# A nanobody against a CUB domain of human cubilin

The starting design was a nanobody (VHH) that lay against a CUB domain of human cubilin, mainly through CDR2 and CDR3. All the structures and effects on binding described here came from computation rather than experiment.

Target: CGGFLRTGDAPVFLFSPGWPDSYSNRVDCTWLIQAPDSTVELNILSLDIESHRTCAYDSLVIRDGDNNLAQQLAVLCGREIPGPIRSTGEYMFIRFTSDSSVTRAGFNASFHKS

Starting nanobody: EVQLLESGGGEVQPGGSLRLSCAASGFSVSDYPNSWYRQAPGKQREWVSIILNNGNTVYAESVKGRFTISRDNAKNTLYLQMSSLRAEDTAVYYCARNDYRGGYLRLDTDVAYWGQGTLVTVKP

Predicted starting complex, target first:
């Protein structure tokens, strides 16, 4: 799971492993998104990740940059869908992790250059 | 064998409405994402709308608010309700089954099966 993806004008869709079925335990997926000479807009379309107050168990983390040390834009779990998430540069880094127990349907999202 | 058969195309006046149908066989429409594309004369085929397995829908900006994609699982049929039609909507419309391979879907390249197409003409 994961990969390097470039945007165009048409959206690209992204989803948790096994979607629309439940994701597995101990998943660690990483996507690097590039919008050449532009920014990335990410829209969460469905979300059902193991709930926790700080998303300490299962999480979808979105970062503004090209690596896992870039500034966080969002940390998501549960079912509450956020508004659009935008990078400030041409890269967005996305990581989905699950712990050793409790799985849900996961997520799907779309992204495009903005 | 997978087949997709479009119908419902025809001539319509500007501002009019049409409903396109796509009868699917060889798979269940609820098990895959399905989409509509269109190709105007002399132009590249472009994406119009998609309905995902879970029922979520997304539209190209040019048709948002005017077109509605839907499906009927019992009839195994995909629909595109078109309203407020304009001359620029004149095209051959294709239904398609998309593929989720690799945890993502590119609308311009990730089509597993195409229908034959149905012509929509919006009169000047």

Residues are numbered sequentially along each chain, without an antibody numbering scheme. CDR3 ran alongside a target strand, with backbone hydrogen bonds from binder G103 to target F15 and from binder L105 to target F13. The binder's I50, L52, V58, L105 and L107 gathered around that same F13, while its L52, N53, N54 and Y100 met W19 in a target loop.

1. G103->R, in CDR3, was predicted to be neutral. Arginine kept the backbone hydrogen bond to target F15 and reached target C1. There was evidently room for a long, flexible side chain, but the starting design remained the incumbent, the best so far and the basis for the next mutant.

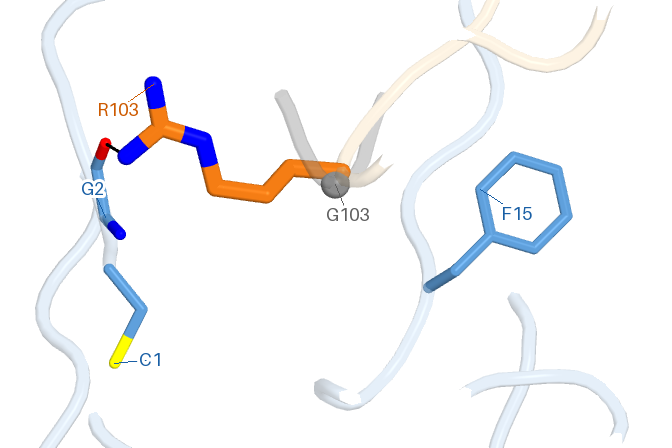
G103->R, with the old residue in gray, the new one in orange and target C1, G2 and F15 in blue. Dashes in these pictures mark polar contacts in a single prediction; the text follows the consensus of the predictions, so the two can differ.

2. D108->Y, in CDR3, was predicted to strengthen binding greatly. Aspartate had made no consistent contact, whereas tyrosine rested against A10 in a target loop. Covering that small nonpolar residue with a ring probably outweighed the loss of a hydrogen bond from binder N56 to the backbone of target L45. This mutant became the incumbent.

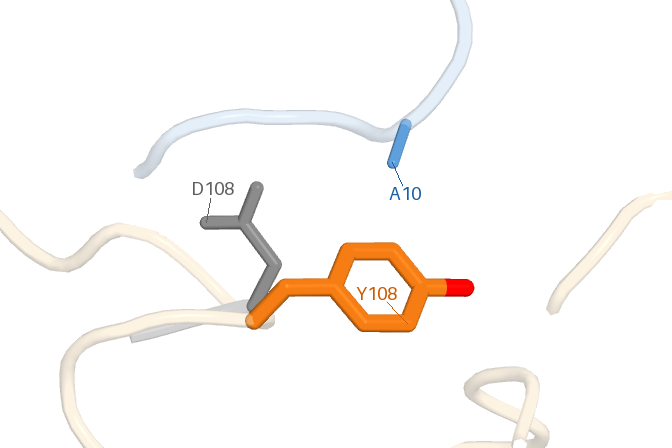
D108->Y beside target A10.

3. With L52->E, in CDR2, the modelled interface deteriorated sharply. Leucine had lain against target F13, and the glutamate mutant could not be placed reliably. The cost of burying a charge beside an aromatic ring is a plausible cause.

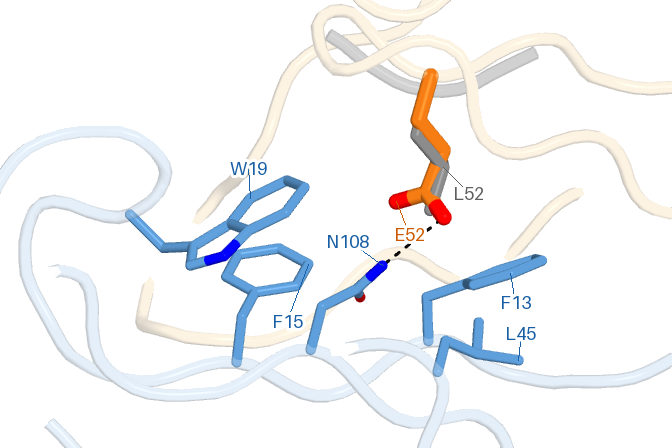
L52->E with target F13, F15, W19, L45 and N108.

4. The predicted effect of N53->I, in CDR2, was positive. In the incumbent, asparagine touched only target W19. Isoleucine met target P20 as well, and binder N56 regained its hydrogen bond to target L45. A nonpolar side chain seemed a better partner for the tryptophan and proline rings, and the change was carried forward.

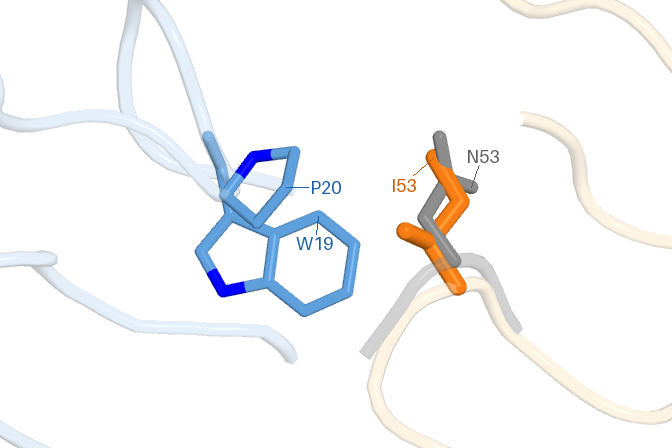
N53->I next to target W19 and P20.

5. Y100->H, in CDR3, left predicted binding about the same. Tyrosine had touched target F15 and hydrogen-bonded to the backbone of target W19. Histidine lost that bond but lay against both residues, apparently an even trade. The incumbent stayed.

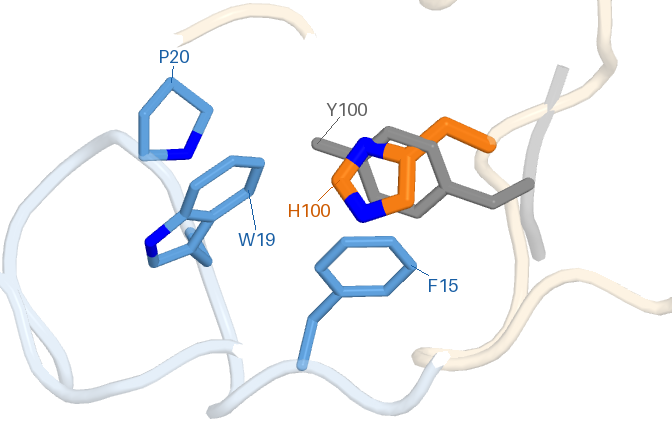
Y100->H near target F15, W19 and P20.

6. V58->M, in CDR2, was predicted to be strongly deleterious. Methionine kept valine's contact with target F13 and extended to target P11. The extra contact does not explain the result, though a longer, more flexible chain may have fitted poorly in a space suited to valine.

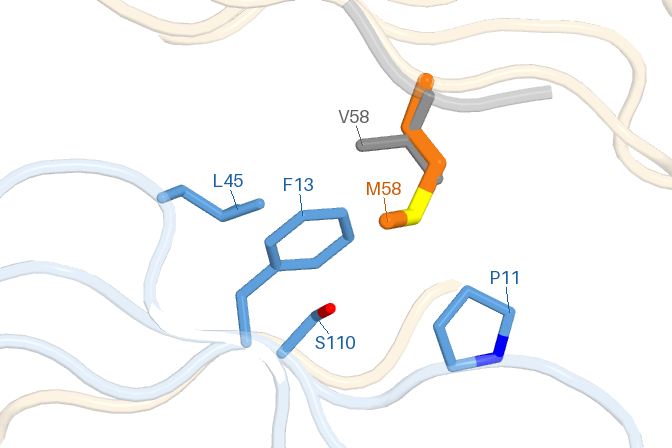
V58->M with target P11, F13, L45 and S110.

7. The CDR3 mutant L105->F was far less likely to bind, by the model. Like leucine, phenylalanine touched target F13 and F15 and kept the backbone hydrogen bond to F13, while binder Y104 gained contact with target L14. These contacts offer no clear cause, but a rigid ring may have crowded the target's aromatics.

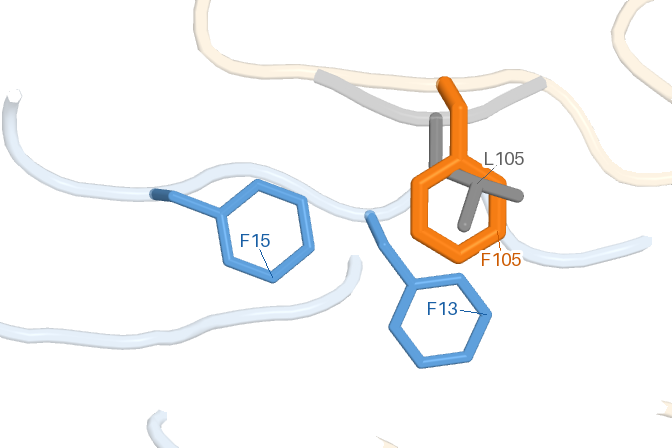
L105->F beside target F13 and F15.

8. G103->I was predicted to weaken binding. The backbone hydrogen bond to target F15 survived, and isoleucine added contacts with target C1, G2, P17 and W31. Since arginine had been tolerated, the trouble may have been isoleucine's branching right beside the paired backbone.

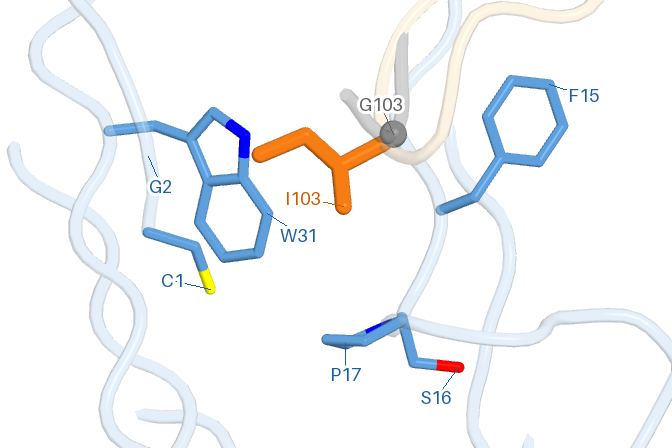
G103->I among target C1, G2, F15, S16, P17 and W31.

9. For V58->D, the predicted effect was negative. Aspartate still touched target F13, but it offered the ring a carboxylate where valine had offered methyl groups. Stripping water from that charge was probably costly.

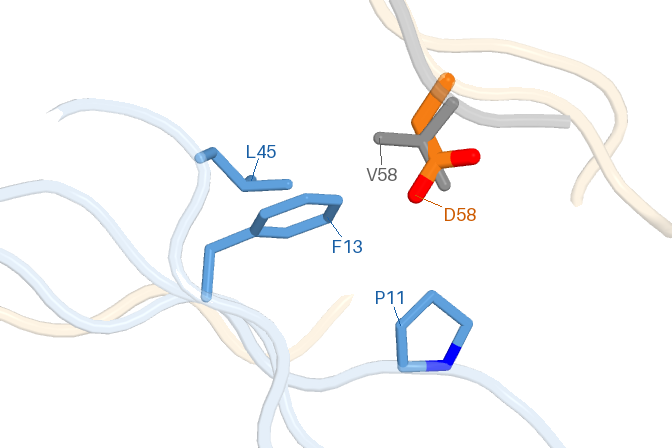
V58->D near target P11, F13 and L45.

10. R106->D, in CDR3, was predicted to be deleterious. Arginine had leaned on target V12, which aspartate only grazed. Either the shorter reach or the reversed charge could have been responsible, and this mutant alone could not separate them.

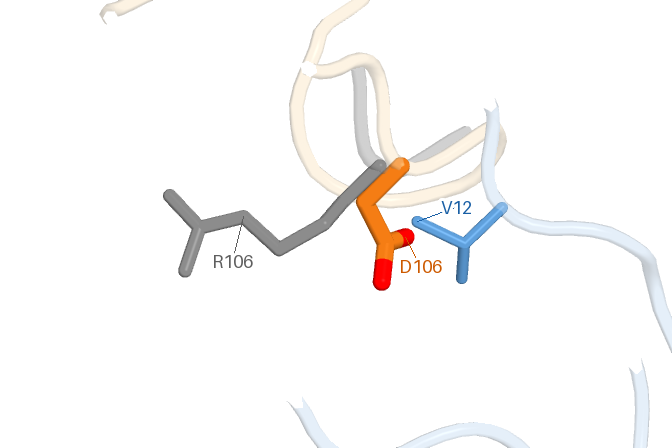
R106->D beside target V12.

11. Y104->L, in CDR3, had an essentially neutral predicted effect. Leucine preserved tyrosine's contact with target L5 and also met target L14. An aliphatic side chain seemed to serve this nonpolar patch about as well as a ring, and the incumbent kept its tyrosine.

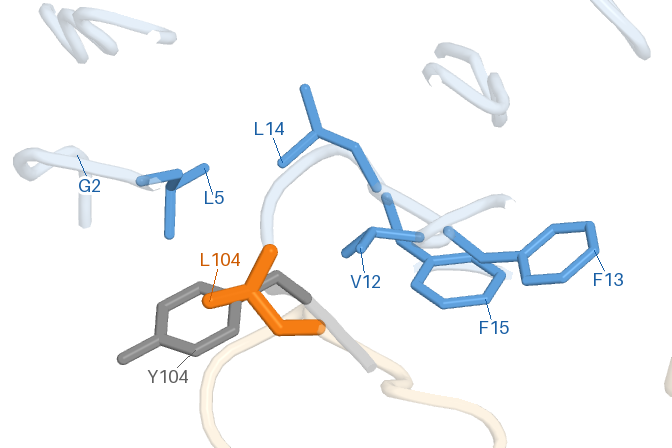
Y104->L with target G2, L5, V12, F13, L14 and F15.

12. After L107->I, in CDR3, the modelled interface was about as good as before. Leucine had sat against target P11 and F13, whereas isoleucine only brushed those residues and target A10. Keeping a hydrophobic group of the same size may have been enough. The change was not retained.

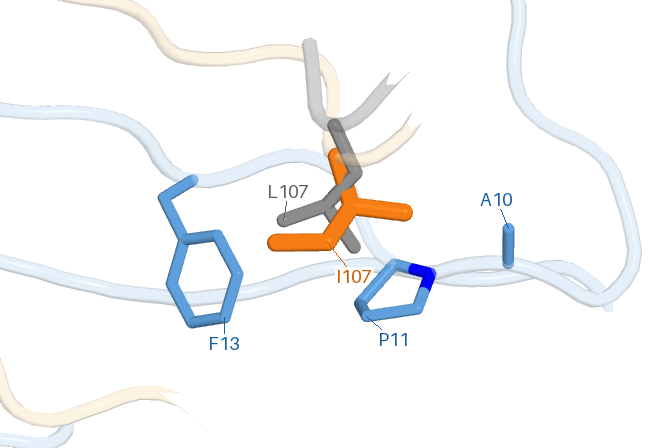
L107->I near target A10, P11 and F13.

13. G103->Y was predicted to be neutral. Tyrosine kept the backbone pairing with target F15, touched target C1, P17 and W31, and added a hydrogen bond from its backbone to W31. Like arginine, it does not branch at its first side-chain carbon, which may be why it was tolerated. The added contacts brought no clear benefit, so glycine stayed.

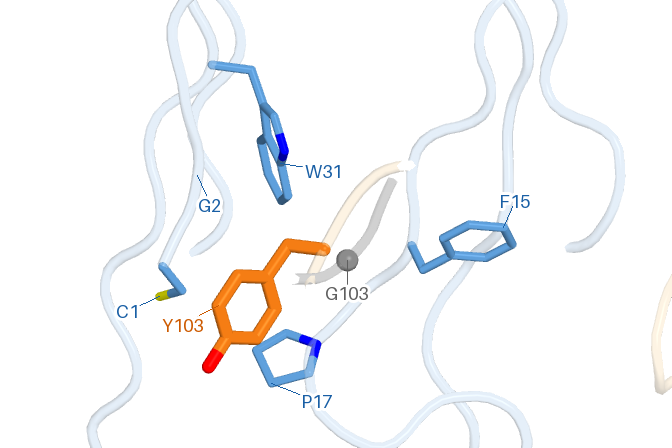
G103->Y among target C1, G2, F15, P17 and W31.

14. I53->W was predicted to weaken binding severely. Isoleucine had covered target W19 and P20, while tryptophan touched W19 and F15 and left the proline. Binder Y104 also picked up target L14. The large indole was probably a poor match for the contour of the target loop.

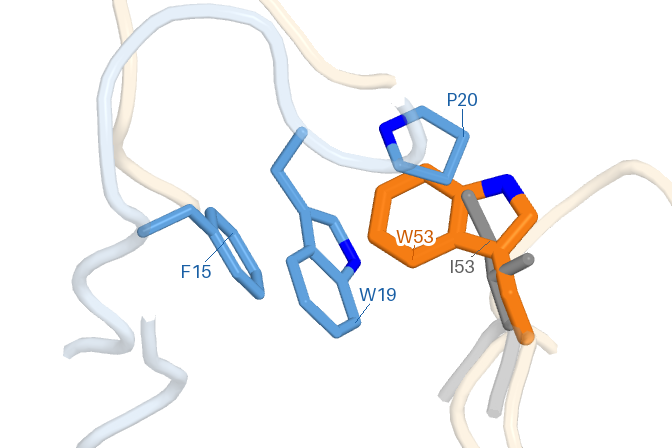
I53->W with target F15, W19 and P20.

15. By the model, the L52->F mutant was about as likely to bind as the incumbent. Phenylalanine kept leucine's contact with target F13 and spread to target F15, W19 and L45. Set beside the glutamate result, this suggested that nonpolar character mattered more here than size. Leucine was kept.

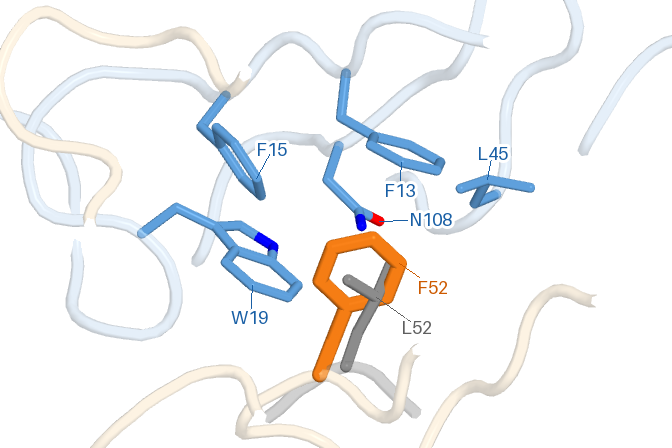
L52->F among target F13, F15, W19, L45 and N108.

16. L107->N had a large negative predicted effect. Leucine had bridged target P11 and F13, but with asparagine the model settled on no trustworthy arrangement. As isoleucine had been tolerated, the amide's polarity was the likely problem.

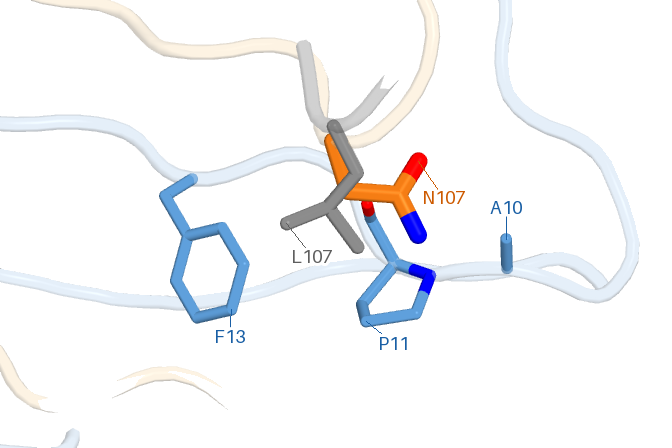
L107->N beside target A10, P11 and F13.

17. With R106->N, the modelled interface deteriorated. Asparagine, like aspartate, scarcely reached target V12, where arginine had rested. An uncharged replacement therefore also hurt, which pointed to the loss of arginine's length or positive charge as the shared cause.

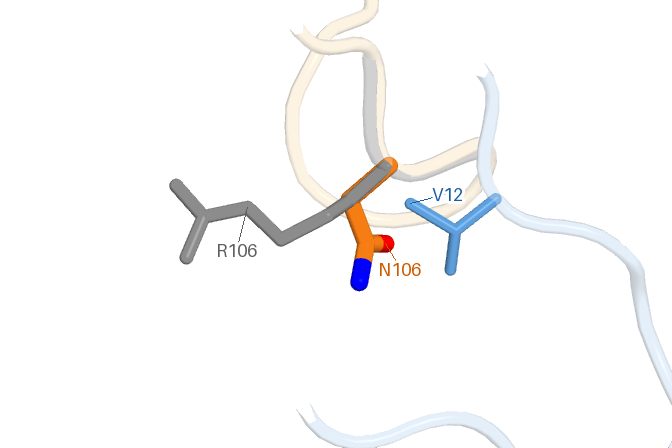
R106->N next to target V12.

18. Y100->I was predicted to be beneficial. Isoleucine gave up tyrosine's hydrogen bond to the backbone of target W19 and lay against both target F15 and W19. Elsewhere, binder N56 traded its hydrogen bond to target L45 for a packing contact, and binder Y104 gained target L14. Histidine had reached the same aromatics without benefit, so isoleucine's greater hydrophobicity may have made the difference. The change was kept.

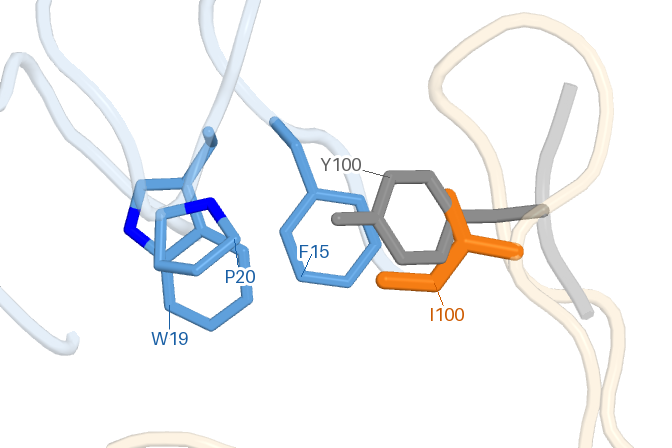
Y100->I near target F15, W19 and P20.

The best design overall combined N53->I, Y100->I and D108->Y. It was predicted to bind far better than the start, and its interface was modelled with confidence.

Final nanobody: EVQLLESGGGEVQPGGSLRLSCAASGFSVSDYPNSWYRQAPGKQREWVSIILINGNTVYAESVKGRFTISRDNAKNTLYLQMSSLRAEDTAVYYCARNDIRGGYLRLYTDVAYWGQGTLVTVKP

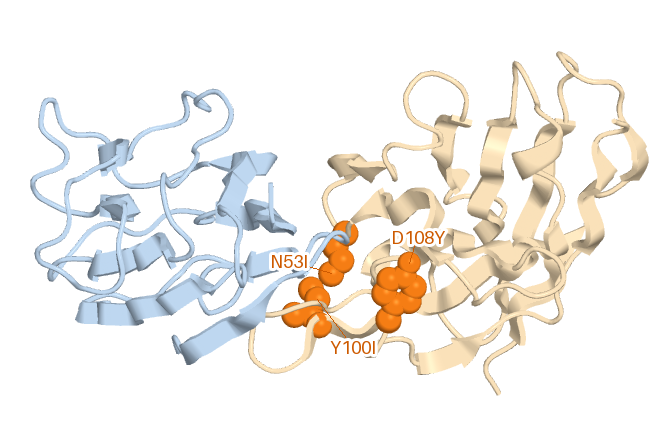
The whole final complex, with the target in pale blue, the binder in pale orange and the side chains of binder I53, I100 and Y108 as orange spheres.

Against this target, the predictions favored a paired backbone surrounded by well-fitted nonpolar side chains. Binder G103 and L105 supplied the hydrogen bonds to target F15 and F13, and binder I50, L52, V58, L105 and L107 enclosed F13. In that cluster, valine was preferred at 58 and leucine at 105, while 52 accepted leucine or phenylalanine and 107 accepted leucine or isoleucine.

Around this core, the model favored isoleucine at binder 53 and 100, both against target W19, and tyrosine at binder 108, over target A10. Tyrosine or leucine served at binder 104. Arginine was preferred at binder 106, although its contact with target V12 was not evident in the final complex.

The predictions argued against acidic residues at binder 52 and 58, a polar amide at 107 and short polar residues at 106. They also disfavored methionine at 58, large rings at 53 and 105, and branching close to the backbone at 103. Touching more of the target was often no help, and matching its shape and nonpolar character appeared to matter more.